# Reading a nanobody interface, one mutation at a time

Our target was an N-acetyltransferase domain-containing protein.

Target sequence: METTLRPATANDLEGILAIVNHNILHSTALYDYNVKSMEYMQQWFTEKQEAGWPVIVADIKGKVAGYGTYGTFRTKDGYKYTVEHSVYVNEDYHGKGIGKMLLADLIVLAKKQGMHSMIAGIDAENKGSIEFHKKFGFREAGLLKEVGFKFNRWLDVVFMELHL

Starting nanobody: QVQLQESGGGLVQAGGSLRLSCAASGFTSDPLGMGWYRQAPGKEREFVAWISELDKIYYADSVKGRFTISRDNAKNTVYLQMNSLKPEDTAVYYCARLALDGFDYRYYWGQGTQVTVSS

Predicted starting complex, target first:
């Protein structure tokens, strides 16, 4: 089974939306409460393109197996060289190294764009994701306790940092 | 003013070959990613081939072994060699390029070139 990494197009948005809504409903990877519409996803993609942030997909036999992007960490101009990334893999495609391929690609894109730092915000209980990021050279930069709320419980968030 | 111009499309019999070219002009930096997509009548635009910013080459399953993507950075041109063409390869082929416009990543598309494969 061969995985293709390529730029996202509008045709990929249904596949991306499926991944987003799965995580909204079932994980602490996204702290939204309500599923998104295709109209929201189309606007999101337009905004990524207008802001100059990349969106990439992992394509397996024409299906979106995962996607990755990065964008604004904080809106003040002094943060303009720091990005926060998002990488998600469709659960049907776990265990195939897709997250690793996506994050590696985003790191190269961010370096070529002239970014200085990449940030990941991770549920502190998600030890797998924390170890995954450490393998890429991310270091734990801070723990914010009880800053997220979802599934009727408070969530601690670990911020991890990679200097590019 | 940036521009992508495709050429090399046309009518060919099944089993034949065509070579598409996409010349880029007006870009101030080297290409970061380049490739080809296609759109058949009544279908969505689909991925064909891509050279990534890491110089990794990817192909859609439907064209592997038959199509070869390459580029000539001195000429700012990307090529698609299409061999063993089949009627299902009939489509408008679009060149795509990832480049920086100042500090921002931008995706650029050509106007397309028609490829028609007769049985």
């Amino acid at each position: 089974m061969e995985t293709t990494l390529r730029p996202a197009t509008a045709n990929d948005l249904e596949g991306i939306l499926a991944i987003v809504n799965h995580n909204i409903l079932h994980s602490t990877a996204l702290y939204d409460y309500n599923v998104k519409s295709m109209e929201y996803m189309q606007q999101w993609f337009t905004e990524k393109q207008e802001a100059g942030w990349p969106v990439i997909v992992a394509d397996i036999k024409g299906k979106v197996a995962g996607y990755g992007t990065y964008g604004t960490f904080r809106t003040k101009d002094g943060y303009k060289y720091t990005v926060e990334h998002s990488v998600y893999v469709n659960e049907d495609y776990h265990g195939k190294g897709i997250g690793k391929m996506l994050l590696a690609d985003l790191i190269v894109l961010a370096k070529k764009q002239g970014m200085h730092s990449m940030i990941a915000g991770i549920d502190a209980e998600n030890k797998g994701s924390i170890e995954f990021h450490k393998k890429f050279g991310f270091r734990e930069a801070g723990l914010l306790k009880e800053v997220g709320f979802k599934f009727n419980r408070w969530l601690d968030v670990v911020f991890m940092e990679l200097h590019l | 003013q940036v521009q992508l111009q495709e050429s090399g499309g046309g009518l060919v019999q099944a089993g034949g070959s065509l070579r598409l070219s996409c010349a880029a002009s007006g870009f101030t930096s080297d290409p970061l990613g380049m490739g080809w997509y296609r759109q058949a009548p009544g279908k969505e635009r689909e991925f064909v081939a891509w050279i990534s910013e890491l110089d990794k080459i990817y192909y859609a399953d439907s064209v592997k072994g038959r199509f070869t993507i390459s580029r000539d950075n001195a000429k700012n041109t990307v090529y698609l060699q299409m061999n063993s063409l089949k009627p299902e390869d009939t489509a408008v082929y679009y060149c795509a390029r990832l480049a920086l416009d100042g500090f921002d990543y931008r995706y650029y598309w050509g106007q397309g070139t028609q490829v028609t494969v007769s049985s």

Every structure and every verdict on binding here came from computation, with nothing measured in the lab.

## CDR2 against a helix and a strand

We began with E53D in the nanobody's CDR2, numbering each chain sequentially, and it scored far below the starting design. E53 had rested against L109 on a target helix, with its negative charge near that of the target's D105. Aspartate kept the charge but gave up a methylene, which may have cost some nonpolar contact. The complex could no longer be modelled reliably, so that remained a guess.

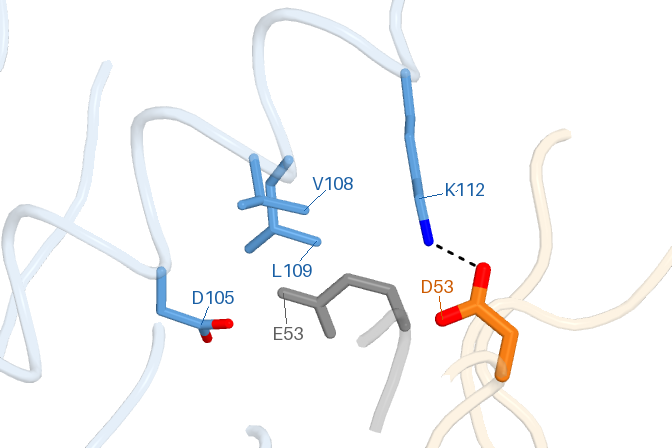
E53D beside target residues D105, V108, L109 and K112, with the old side chain in gray, the new one in orange and the target's residues in blue. Throughout, dashed lines are the polar contacts of just the one model drawn; a bond that most other predictions lack is treated as absent in the text.

The next candidate, E53V, scored about level with the start. Valine removed the like-charge pairing and lay against the target's V108, L109 and K112. That looked like a good chemical match, and the contacts did not explain why it brought no gain. The starting design remained the current lead.

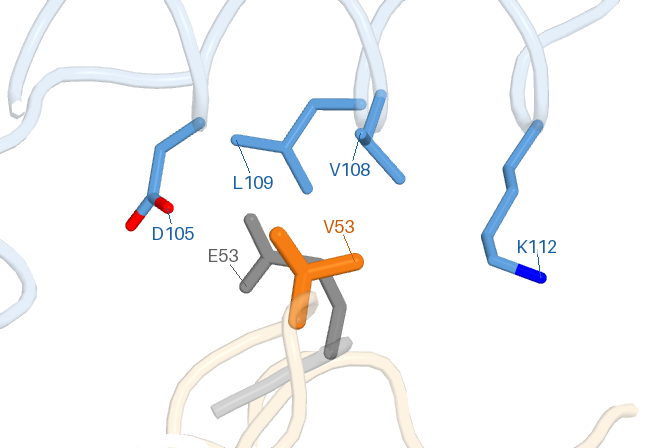
E53V with target residues D105, V108, L109 and K112.

What about reversing the charge? With E53R, predicted affinity decreased sharply. We might have expected arginine to pair with the target's D105, but no dependable binding arrangement emerged. Evidently charge alone was a poor guide here, perhaps because the same patch held hydrophobic side chains and the positive K112.

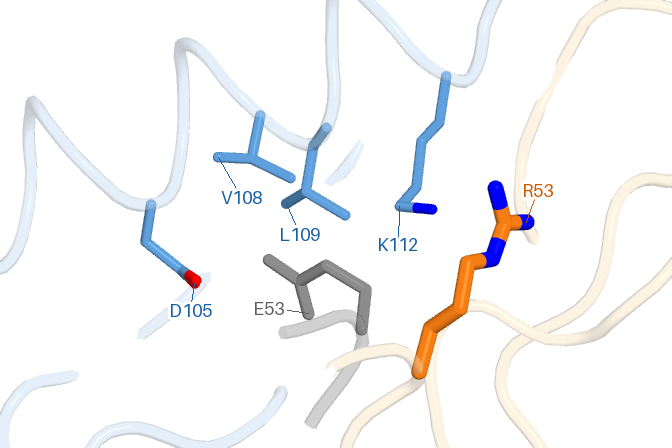
E53R laid onto the earlier design's pose, near target residues D105, V108, L109 and K112.

Further along CDR2, Y58W scored far below the current lead. The tyrosine had lain against T4 and L5 on a target strand, whereas the tryptophan candidate could not be placed with confidence. One reading was that the larger double ring did not fit there.

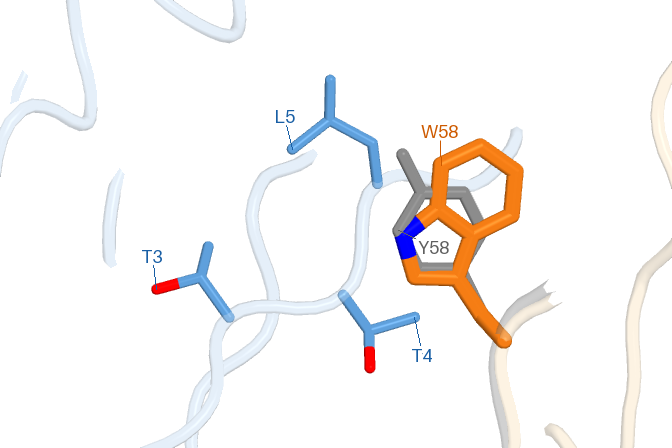
Y58W superimposed on the earlier design's pose, alongside target residues T3, T4 and L5.

## CDR3 and the target's G52 loop

In CDR3, Y105I produced a large increase in predicted affinity. The tyrosine had touched the target's P54, L109 and Q113 and hydrogen-bonded to the backbone of L109. Isoleucine gave up both interactions with L109, but kept P54, Q113 and a backbone-to-backbone hydrogen bond with the target's G52. Meanwhile, the nanobody's L32 picked up contact with L109. A compact hydrophobic side chain may have let the two surfaces settle together better, even at the price of a hydrogen bond. This candidate became the current lead.

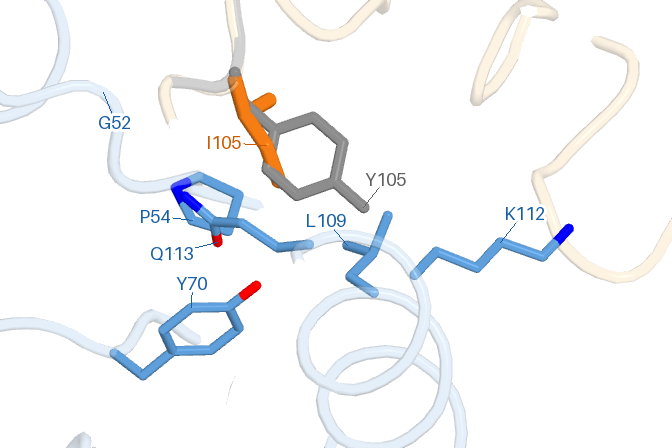
Y105I among target residues G52, P54, Y70, L109, K112 and Q113.

At the same position, I105H scored far below that new lead. In place of isoleucine's defined contacts with G52, P54 and Q113, we had no trustworthy model of the complex. Taken with tyrosine, histidine suggested that this site preferred an aliphatic side chain to a ring bearing polar atoms.

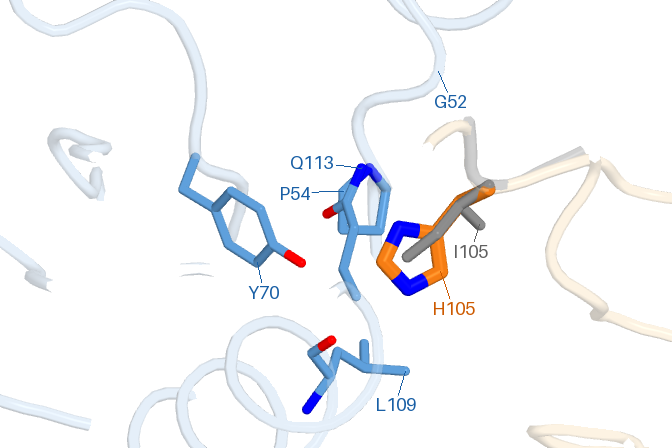
I105H with target residues G52, P54, Y70, L109 and Q113.

Next door, R106Y decreased predicted affinity steeply. Arginine had hydrogen-bonded to the backbone of the target's Q49 and E50, near the end of a helix. Tyrosine leaned on G52 instead, and an added contact between the nanobody's W50 and the target's R6 did not make up the difference. Arginine is well suited to donating hydrogen bonds to backbone carbonyls, so losing them was the likely cost.

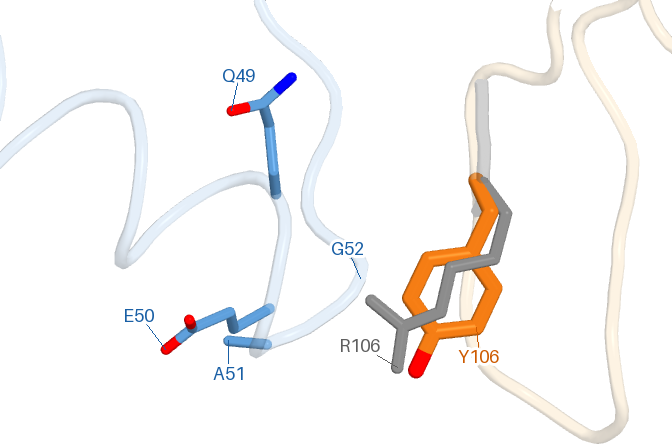
R106Y next to target residues Q49, E50, A51 and G52.

## The edge of CDR2 and its helix contact

Y59K left predicted affinity essentially unchanged. Tyrosine and lysine alike only grazed the target's T4, so this CDR2 position probably had little to gain or lose. The current lead still carried Y105I alone.

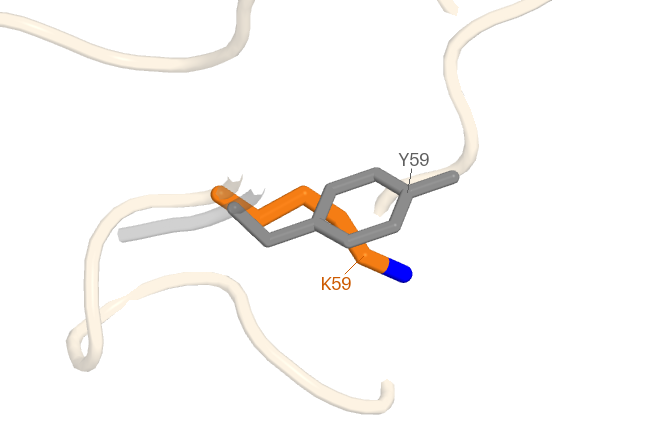
Y59K, with no target residue close enough to be drawn.

Then came E53V on top of Y105I, and it scored above the current lead. In this background, E53 had touched the target's V108 and L109 and made a backbone hydrogen bond to K112, while still sitting near the negative D105. Valine lost the hydrogen bond but nestled against all four residues. The nanobody's W50 also gained contact with the target's R6, and its L54 with A104.

Better packing and relief from repulsion plausibly contributed. Yet the same mutation had been neutral before, so its benefit appeared to depend on Y105I. Both were carried forward.

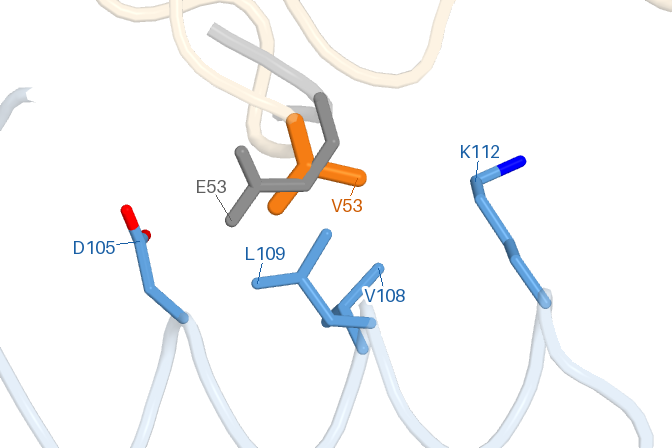
E53V against target residues D105, V108, L109 and K112.

## CDR3 beside the target's A51 and G52

With D104E, the candidate scored on a par with the current lead and was not kept. Aspartate had touched the target's G52, and the longer glutamate reached A51 as well. In the framework, K64 came against the target's E2, while D61 brought a like charge near it. Extra reach alone seemed to buy little.

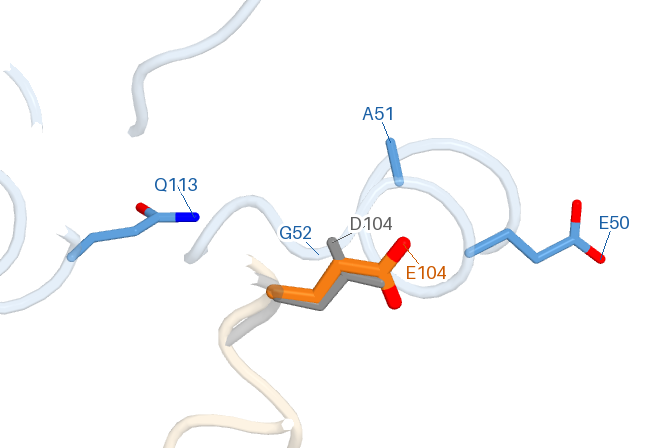
D104E near target residues E50, A51, G52 and Q113.

Predicted affinity increased with D104R. Arginine also extended the contact from G52 to A51, although the nanobody's Y107 lost a hydrogen bond to the backbone of the target's V55. Since glutamate had reached the same two residues without benefit, charge was a reasonable explanation. A positive side chain may have suited the neighborhood of the target's E50, though no salt bridge was seen. D104R joined E53V and Y105I in the current lead.

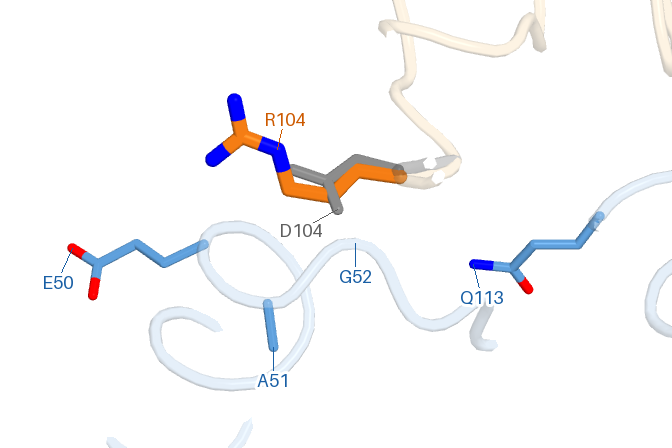
D104R near target residues E50, A51, G52 and Q113.

## CDR2 along the target's N-terminal strand

S52Y scored far below the current lead. The small serine had only brushed the target's D105. Tyrosine reached L5 and P7 on the strand, and the nanobody's K56 gained a salt bridge with D105. However, the nanobody's V53 lost contact with K112, and its L54 lost A104 and D105. The bulky ring seemed to have won new contacts by shifting its neighbors off the helix.

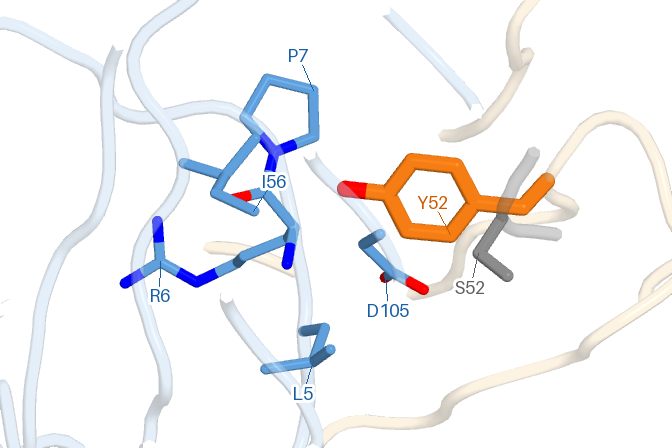
S52Y among target residues L5, R6, P7, I56 and D105.

S52R brought a large decrease in predicted affinity. Unlike serine, arginine pressed against the target's L5 and D105 and formed a salt bridge with the latter. But the nanobody's W50 parted from R6, V53 from D105, and L54 from A104. Two chemically different large residues had now disturbed the surrounding packing, which suggested that position 52 needed to stay small.

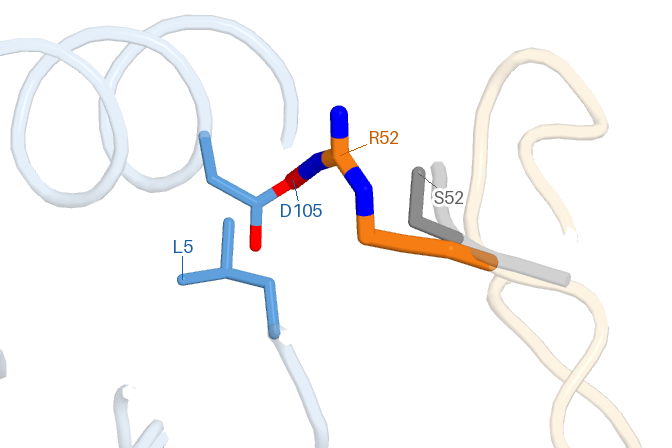
S52R with target residues L5 and D105.

Y59L made no appreciable difference to predicted affinity, and the current lead stood. Leucine, like tyrosine, was hardly in contact with the target's T4. Aromatic, charged and aliphatic side chains had all fared alike here, as we would expect at the margin of an interface.

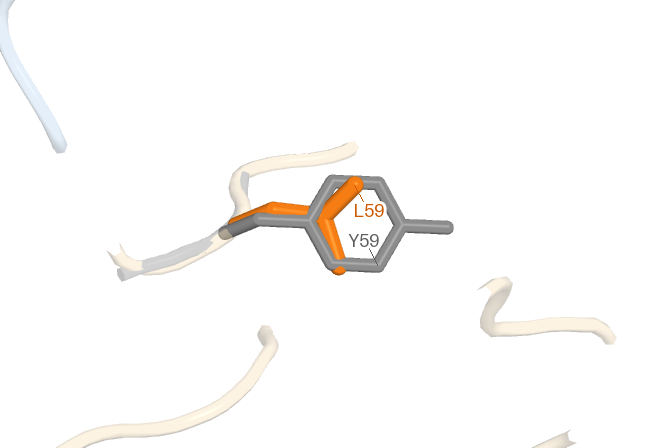
Y59L, with no target residue near enough to show.

## CDR3 at the target's Q49 backbone

Made on the E53V+D104R+Y105I background, R106Y scored below the current lead. Arginine's hydrogen bond to the backbone of the target's Q49 gave way to tyrosine's contact with G52. The nanobody's Y107 regained its hydrogen bond to the backbone of V55, which may have helped make this loss smaller than the earlier one. In both backgrounds, arginine was preferred.

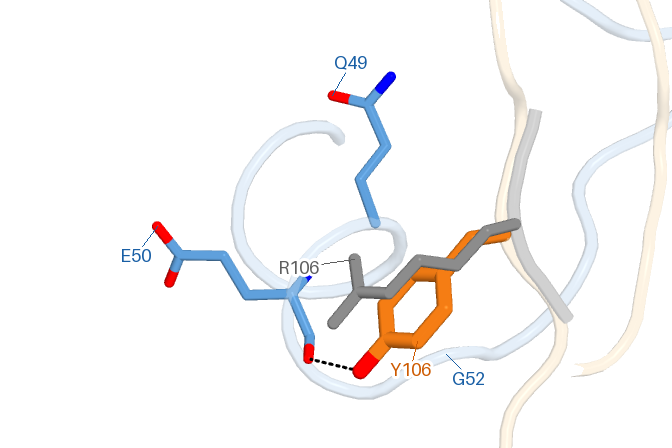
R106Y beside target residues Q49, E50 and G52.

## The interface as a whole

The best candidate overall was E53V+D104R+Y105I, which scored far above the start and had a confidently predicted interface.

Its sequence: QVQLQESGGGLVQAGGSLRLSCAASGFTSDPLGMGWYRQAPGKEREFVAWISVLDKIYYADSVKGRFTISRDNAKNTVYLQMNSLKPEDTAVYYCARLALDGFRIRYYWGQGTQVTVSS

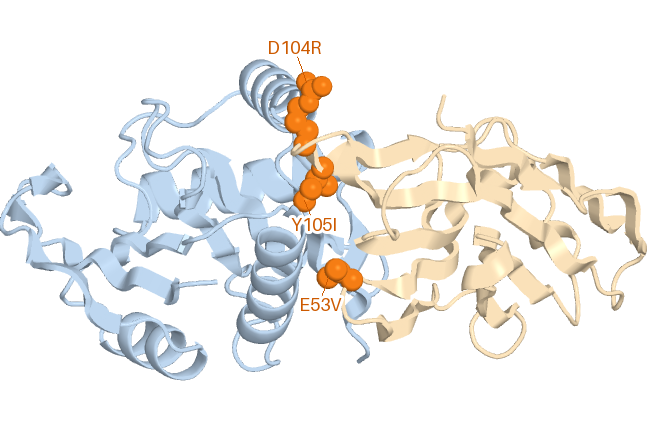
The whole final complex, with the target in pale blue, the nanobody in pale orange and the side chains that differ from the start as orange spheres.

So what did this target want from a binder? Along its helix from A104 to Q113, the predictions favored hydrophobic packing, supplied by the nanobody's L32, V53, L54 and L100. Its N-terminal strand was covered by the aromatic F47, W50, Y58 and Y107, while K64 paired with the target's E2, and E44 and R45 met N11. Of these nanobody positions only 53 and 58 were varied, so the roles of the others rested on modelled contacts alone.

In CDR3, the predictions favored a compact aliphatic residue at 105, where isoleucine gave the largest gain, flanked by a positive side chain at 104 and an arginine at 106 that could hydrogen-bond to the target's backbone. Position 59 tolerated both replacements tried. The predictions disfavored bulk at 52, aspartate or arginine at 53, tryptophan at 58, polar rings at 105 and tyrosine at 106. Even a new salt bridge did not pay when it came with the loss of neighboring packing.